# Antibody Fv variants against aldoketomutase

The target is aldoketomutase from Pseudomonadota, possibly a single domain of it.

Target sequence: MIHSMIRVLDVKKSTQFYQDILNLEIKRTLKFDGFDLHYLGNNESDFELELTVNHDKTKPYILGDGYGHLAFSAQNIEALHEKAVKLGYQPRPVKSFYNDDQLVAKFFFIADPDGYEIEVIERSEAYH

Starting heavy (HC) and light (LC) chains, each numbered sequentially: VH: EVTLKESGPALVKPTQTLTLTCTFSGFEFSLRYTWAGWIRQPPGKALEWLANIKNDGEKDYNPSLKNRLTISKDTSKNQVVLTMTNMDPVDTATYYCAREKAYAFDVWGQGTMVTVSS VL: DIQMTQSPSSLSASVGDRVTITCLASEDIKYYLAWYQQKPGKAPKLLIYATDVLQSGVPSRFSGSGSGTDYTLTISSLQPEDFATYYCQQAYSDTITFGGGTKVEIK

Co-folded model of the target and the binder:
Amino acid sequence: MIHSMIRVLDVKKSTQFYQDILNLEIKRTLKFDGFDLHYLGNNESDFELELTVNHDKTKPYILGDGYGHLAFSAQNIEALHEKAVKLGYQPRPVKSFYNDDQLVAKFFFIADPDGYEIEVIERSEAYH
Amino acid sequence: EVTLKESGPALVKPTQTLTLTCTFSGFEFSLRYTWAGWIRQPPGKALEWLANIKNDGEKDYNPSLKNRLTISKDTSKNQVVLTMTNMDPVDTATYYCAREKAYAFDVWGQGTMVTVSS
Amino acid sequence: DIQMTQSPSSLSASVGDRVTITCLASEDIKYYLAWYQQKPGKAPKLLIYATDVLQSGVPSRFSGSGSGTDYTLTISSLQPEDFATYYCQQAYSDTITFGGGTKVEIK
């Protein structure tokens, strides 16, 4: 996979969110008549998040009931969760899943400014 | 900017069910992805949290009132609704709706006074 | 339930005084602590969230601190418009709770 695309209402809010939470930065911007494309990434992966900004869109997108989430790995998600709360975001509580007393995954969910669910998973051998 | 307004009856008789509606308005928000809550305040007394509803519809209730409360969201109308059954005169209070962000209530409605009396 | 014990319940102070209000939680609430100001007849106004983060538009004379179970709101130089009741609130648990309030009266 090389990228995933989402439509966003306010690109400044979205890019700030992805920079704050996932350390993504704008790699390039393409401007068209009626819409702009912003590609977000960092040096940890070649995968990019594409933000589509439609110039005439003024009301929030309706995401429907079929969307799931995007997932990202991060280090020290407890500290990241605290950072997110102090920056004024609304991350859900950190959860740990165990199997027979062995930690399987540690993660939290946070919605971006347009309501796209993001899963932040503690980096491990299984999630890198 | 988000604005919240509570609506519902000002007077309710004991044992009746109270239904309160919080209407969100403003630019740059989607109620589907917003956490919201209800807080009440009896005259001259402290704030009391009643319930909240999260972006995915998950809900939490004040455990002392959980059997009497239902919170729901109607995203098509930008409304959050609280239902409280079996009203009693001790439930006389100002009822506020509020947006929850960063585990705090950052925007409040003006409040609606509900009197429970025969 | 996490109980929030707020003290004092009321206080009187002069303009320019440093005012300190304390909130004690019955268990560790980490950084999930907010402070509100409420004037008579009006809805509460958020002052501080996440223990120490000043809400936009709130004067810098307000500050928060604390950790674990002990939390403090400080007004560094009390102003006439600071006459109000102040509430703390935790959201560490699924059950949100408020303190009993502190009424600040200006001499």
């Amino acid at each position: 996979m090389i990228h995933s695309m989402i439509r966003v209402l306010d690109v400044k809010k979205s890019t700030q969110f992805y920079q704050d939470i996932l350390n993504l930065e704008i790699k390039r911007t393409l401007k068209f008549d009626g819409f702009d494309l912003h590609y977000l990434g960092n040096n940890e992966s070649d995968f990019e998040l594409e933000l589509t900004v439609n110039h005439d869109k003024t009301k929030p997108y309706i995401l429907g009931d079929g969307y799931g989430h995007l997932a990202f790995s991060a280090q020290n998600i407890e500290a990241l969760h605290e950072k997110a709360v102090k920056l004024g975001y609304q991350p859900r509580p950190v959860k740990s899943f165990y199997n027979d007393d062995q930690l399987v995954a540690k993660f939290f969910f946070i919605a971006d400014p347009d309501g796209y669910e993001i899963e932040v998973i503690e980096r491990s051998e299984a999630y890198h | 900017e988000v604005t919240l307004k509570e609506s519902g009856p000002a007077l309710v008789k004991p044992t009746q069910t109270l239904t309160l509606t919080c209407t969100f308005s403003g630019f740059e928000f989607s109620l589907r992805y917003t956490w919201a809550g209800w807080i009440r305040q009896p005259p001259g007394k402290a704030l009391e949290w009643l319930a909240n509803i999260k972006n995915d519809g998950e809900k939490d209730y004040n455990p002392s009132l959980k059997n009497r409360l239902t919170i729901s969201k109607d995203t098509s109308k930008n409304q959050v609704v609280l239902t409280m059954t079996n009203m009693d005169p001790v439930d006389t209070a100002t009822y506020y709706c509020a947006r929850e962000k960063a585990y705090a209530f950052d925007v409040w409605g003006q409040g609606t006074m509900v009197t429970v009396s025969s | 339930d996490i109980q929030m014990t707020q003290s004092p319940s009321s206080l009187s102070a002069s303009v320019g005084d440093r005012v300190t209000i304390t909130c004690l939680a019955s268990e560790d609430i980490k950084y999930y602590l907010a402070w509100y100001q409420q004037k008579p007849g009006k809805a509460p106004k958020l002052l501080i969230y996440a223990t120490d983060v000043l809400q936009s538009g709130v004067p810098s004379r307000f500050s928060g601190s604390g950790s674990g179970t002990d939390y403090t709101l400080t007004i560094s130089s009390l102003q006439p418009e600071d006459f109000a009741t102040y509430y703390c609130q935790q959201a560490y648990s699924d059950t949100i709770t408020f303190g009993g309030g502190t009424k600040v009266e200006i001499k």

All structures and effects on binding here are computational predictions, not measurements.

## 1. LC Y49D/D52E

LC Tyr49, in the framework, lies against target Lys86 and Gly88 and hydrogen-bonds to the Lys86 backbone. LC Asp52, in CDR-L2, forms a salt bridge with the same lysine. Y49D/D52E leaves the predicted hold on the target looser than that of the starting parent sequence.

The variant cannot be placed reliably. Losing the aromatic ring is a plausible cause, but the two mutations are not separated.

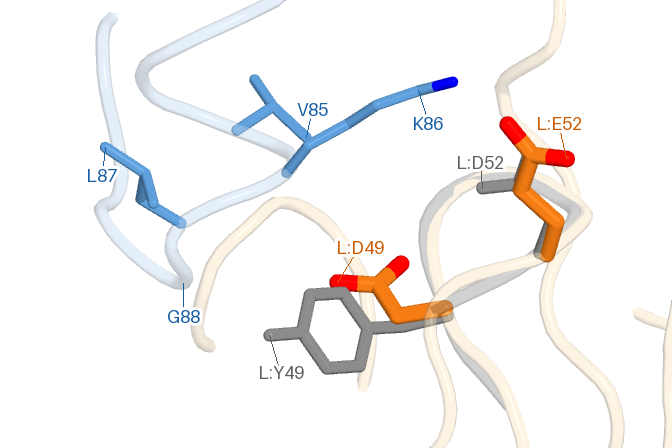
LC Y49D/D52E overlaid on the parent pose near target Val85 to Gly88, with old side chains gray, new ones orange and target residues blue. These views use one predicted model apiece and draw its polar contacts as dashes; some don't hold up in repeat predictions, and the text doesn't count them.

## 2. HC A102N / LC Y49W

HC Ala102, in CDR-H3, sits against target Val85 and Gly88 and makes backbone hydrogen bonds to Tyr89 and Gln90. LC Tyr49 covers target Lys86 and Gly88. With asparagine and tryptophan in their places, modelled binding is worse than for the parent sequence.

No dependable pose emerges. Both replacements are larger, so either might crowd the surface around target Gly88.

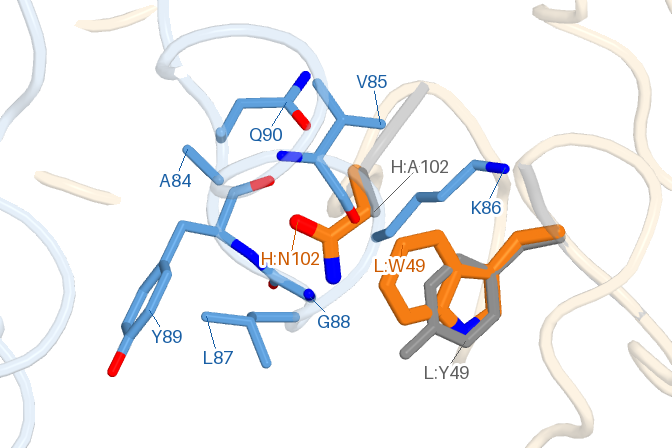
HC A102N / LC Y49W overlaid on the parent pose beside target Ala84 to Gln90.

## 3. LC Y49T

This variant changes only LC Tyr49, replacing the ring over target Lys86 and Gly88 with threonine. Binding drops, according to the model.

Its contacts are uncertain. Threonine keeps a hydroxyl but probably lacks the reach and flat surface that tyrosine offers this helix end.

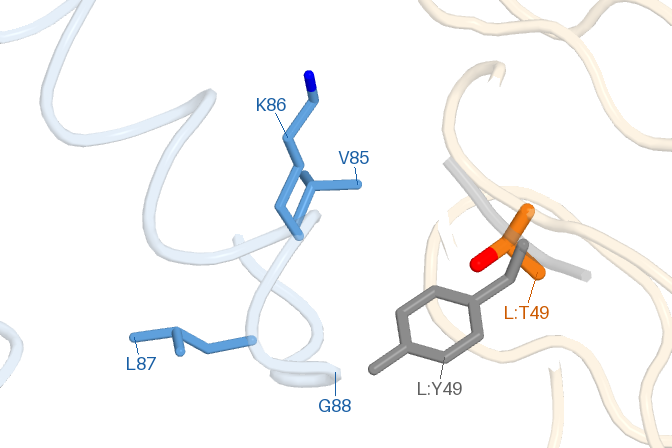
LC Y49T beside target Val85, Lys86, Leu87 and Gly88.

## 4. HC F27S / LC K30R

HC Phe27, in CDR-H1, only grazes target Thr58, and LC Lys30, in CDR-L1, has no lasting contact. The binder with serine and arginine here is predicted to outbind the parent sequence, and both mutations carry forward.

LC Arg30 forms a salt bridge with target Glu78, HC Ser27 has no stable partner, and HC Tyr33 loses its packing against target Asp114. Arginine's longer, forked side chain may engage the carboxylate more readily than lysine, though neither mutation can be credited alone.

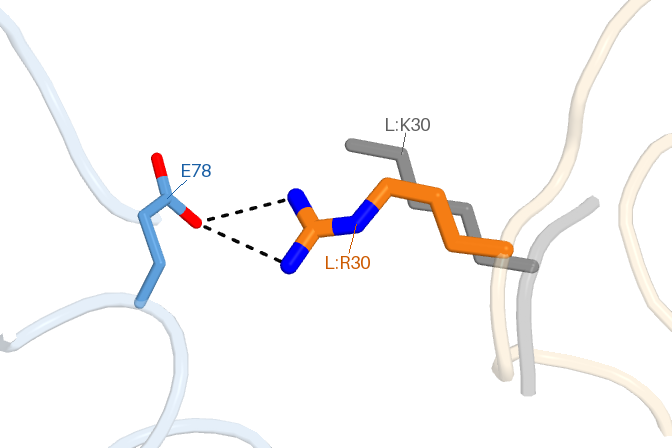
LC K30R with target Glu78.

## 5. HC K101Q

HC Lys101, in CDR-H3, brushes target Gly88 and Gln90. The modelled grip of the K101Q variant loosens relative to the parent sequence.

There is no trustworthy pose, and the lysine's faint contacts do not explain the loss. It may help shape the loop.

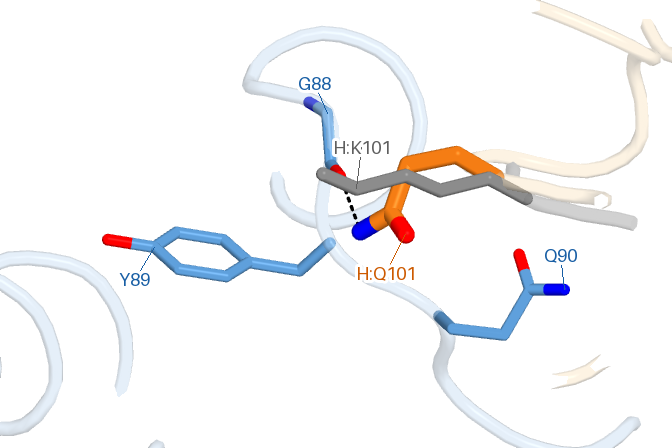
HC K101Q near target Gly88, Tyr89 and Gln90.

## 6. HC N55W / LC Y49R

HC Asn55, in CDR-H2, hydrogen-bonds to target Glu117, while LC Tyr49 rests on target Lys86 and Gly88. Changing them to tryptophan and arginine is expected to make the binder far inferior to the parent sequence.

The model cannot settle on a placement. Tryptophan may be too bulky for its polar site, and arginine would put positive charge beside target Lys86. Either or both could be responsible.

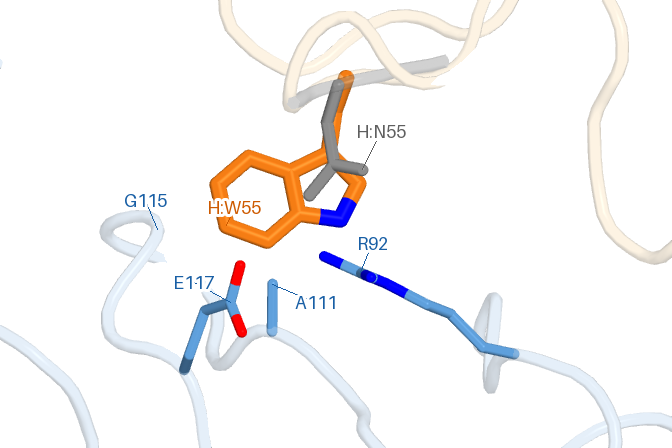
HC N55W among target Arg92, Ala111, Gly115 and Glu117.

## 7. LC Y92K

LC Tyr92, in CDR-L3, makes no consistent contact with the target. Y92K leaves the predicted hold tighter than in the parent sequence and is kept.

The lysine finds no steady partner either, although HC Tyr33 regains its packing against target Asp114. The contacts offer no direct explanation.

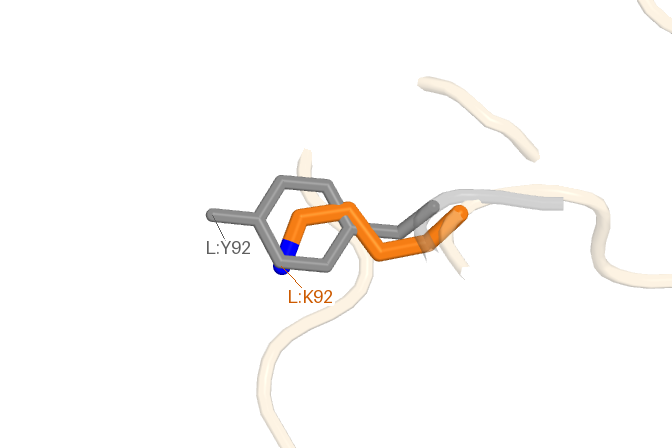
LC Y92K, with no target residue close enough to draw.

## 8. HC Y33T

HC Tyr33, in CDR-H1, leans on target Asp114 and Gly115. Against the parent sequence, Y33T computes as better, and it carries forward.

The threonine only skims target Pro113, Asp114 and Gly115. Meanwhile, target Arg92 gains a hydrogen bond from HC Asn55 and a salt bridge from HC Glu58. The smaller side chain may let CDR-H2 settle closer to the target.

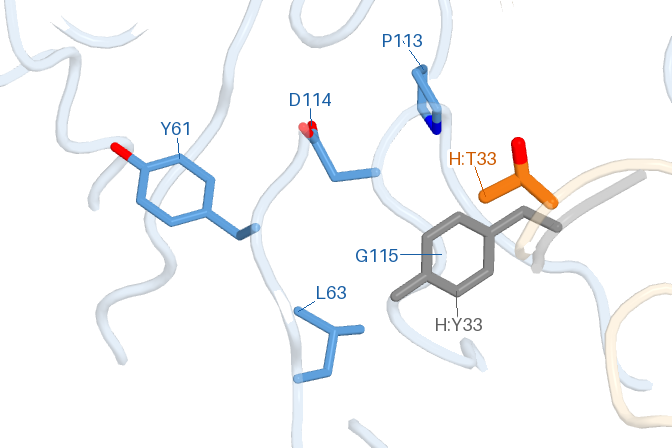
HC Y33T near target Tyr61, Leu63, Pro113, Asp114 and Gly115.

## 9. LC Y32F

LC Tyr32, in CDR-L1, rests against target His81, and Y32F removes its hydroxyl. Predicted binding holds steady, so the parent sequence stays.

Phenylalanine keeps the contact, suggesting that the ring is enough. HC Tyr103 gains a hydrogen bond to target His81, while HC Asn55 and Glu58 lose their links to target Arg92.

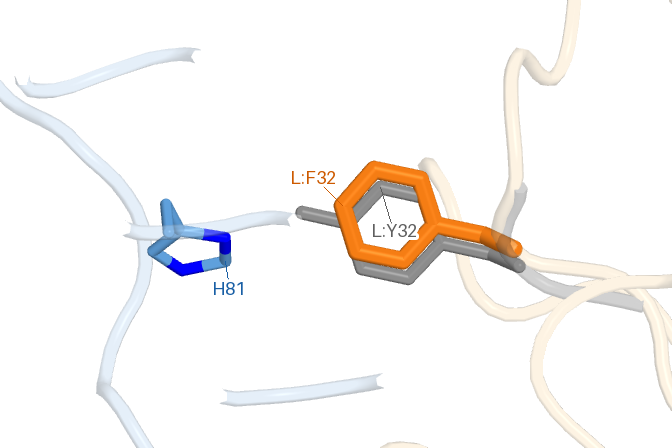
LC Y32F with target His81.

## 10. HC Y103M

HC Tyr103, in CDR-H3, lies against target His81 and Val85. It hydrogen-bonds to the backbone of target Pro91 and, through its own backbone, to Gln90. The binder with Y103M is predicted to underperform the parent sequence by a wide margin.

Methionine keeps the Val85 and Gln90 contacts but loses those with His81 and Pro91. HC Ala102 also slips off target Val85, and LC Tyr49 loses target Gly88 and its hydrogen bond to Lys86. New contacts, including a salt bridge from LC Asp94 to target Lys95, do not compensate. The tyrosine's ring and hydroxyl probably help seat this whole region.

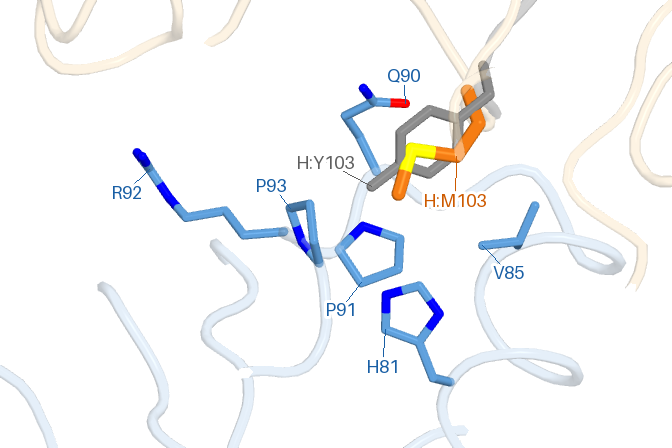
HC Y103M among target His81, Val85 and Gln90 to Pro93.

## 11. HC S30D

HC Ser30, in CDR-H1, touches target Pro60. The computed grip of the S30D variant neither tightens nor loosens, and the parent sequence is retained.

Aspartate makes the same contact, and its charge apparently finds no partner.

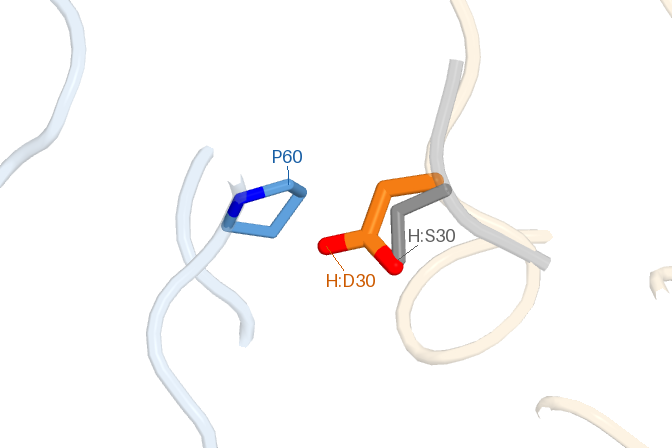
HC S30D with target Pro60.

## 12. HC E28D

HC Glu28, in CDR-H1, makes only glancing contact with target Lys13. Shortening it to aspartate puts predicted binding on par with the parent sequence, and the mutation is not kept.

HC Asp28 does form a salt bridge with Lys13. The pair may be too exposed to water to add much.

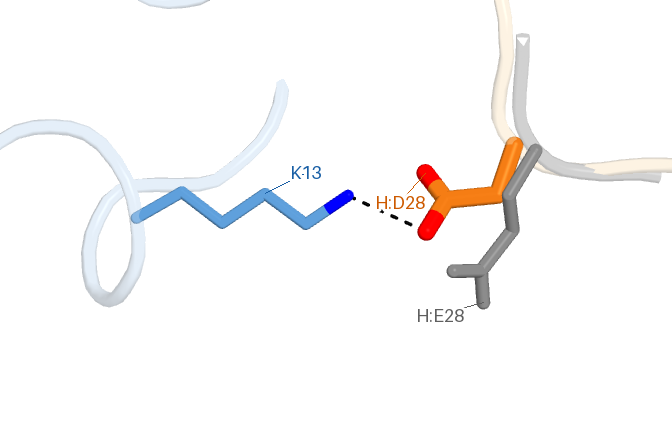
HC E28D with target Lys13.

## 13. HC A102H

HC Ala102 fits against target Val85 and Gly88, with a backbone hydrogen bond to Gln90. A102H leaves the modelled hold far looser than in the parent sequence.

Histidine retains only the Gly88 contact. LC Tyr49 lets go of target Lys86 and HC Asn55 loses target Arg92, although new contacts appear at target His81, Pro93 and Lys95. The ring probably does not fit and shifts the binder, which is consistent with the variant containing A102N.

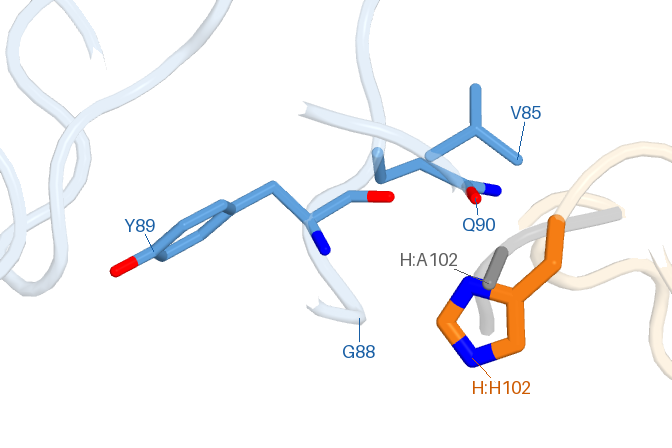
HC A102H beside target Val85, Gly88, Tyr89 and Gln90.

## 14. HC R32I / LC D52E

HC Arg32, in CDR-H1, just reaches target Tyr61, and LC Asp52 pairs with target Lys86. With isoleucine and glutamate in their places, computed binding is equivalent to that of the parent sequence, which stays unchanged.

Isoleucine likewise grazes Tyr61, and glutamate preserves the salt bridge. Either acid seems to serve, which points to LC Y49D as the likelier problem in variant 1.

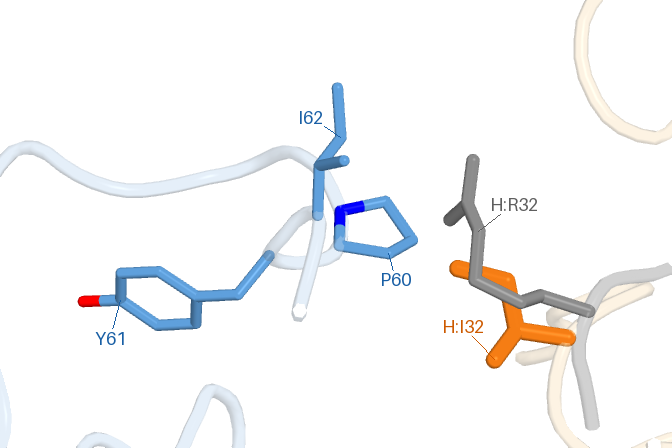
HC R32I near target Pro60, Tyr61 and Ile62.

## The resulting design and the target's preferences

The best design carries HC F27S/Y33T and LC K30R/Y92K. It is predicted to bind far better than the start, with moderate confidence in the modelled interface.

Final sequence: VH: EVTLKESGPALVKPTQTLTLTCTFSGSEFSLRTTWAGWIRQPPGKALEWLANIKNDGEKDYNPSLKNRLTISKDTSKNQVVLTMTNMDPVDTATYYCAREKAYAFDVWGQGTMVTVSS VL: DIQMTQSPSSLSASVGDRVTITCLASEDIRYYLAWYQQKPGKAPKLLIYATDVLQSGVPSRFSGSGSGTDYTLTISSLQPEDFATYYCQQAKSDTITFGGGTKVEIK

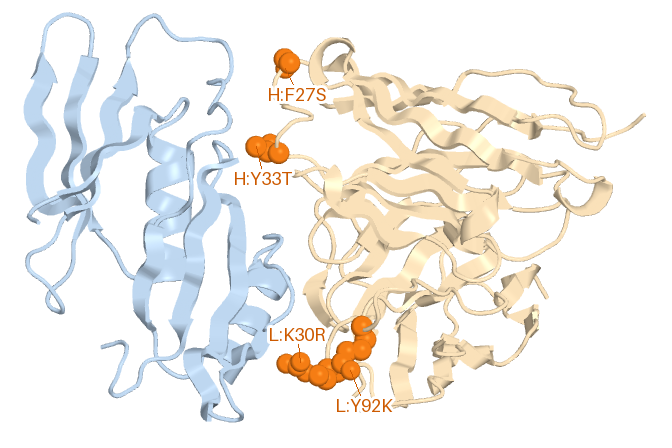
The final complex, with the target pale blue, the binder pale orange and side chains that differ from the start as orange spheres.

The predictions favor a binder that covers the target helix around His81, Val85 and Lys86 and the loop that follows it. That surface prefers a small residue at HC 102, tyrosines at HC 103 and LC 49, and retention of HC Lys101. Either tyrosine or phenylalanine serves at LC 32.

Around this core, the favored design matches polar groups: LC Arg30 with target Glu78, an acid at LC 52 with target Lys86, and HC Asn55, Asp56 and Glu58 with target Arg92. Threonine is preferred to tyrosine at HC 33, as is lysine at LC 92, the latter for no clear structural reason.

The models argue against adding bulk at HC 102 or removing the rings at HC 103 and LC 49. An extra peripheral salt bridge does not by itself guarantee better predicted binding.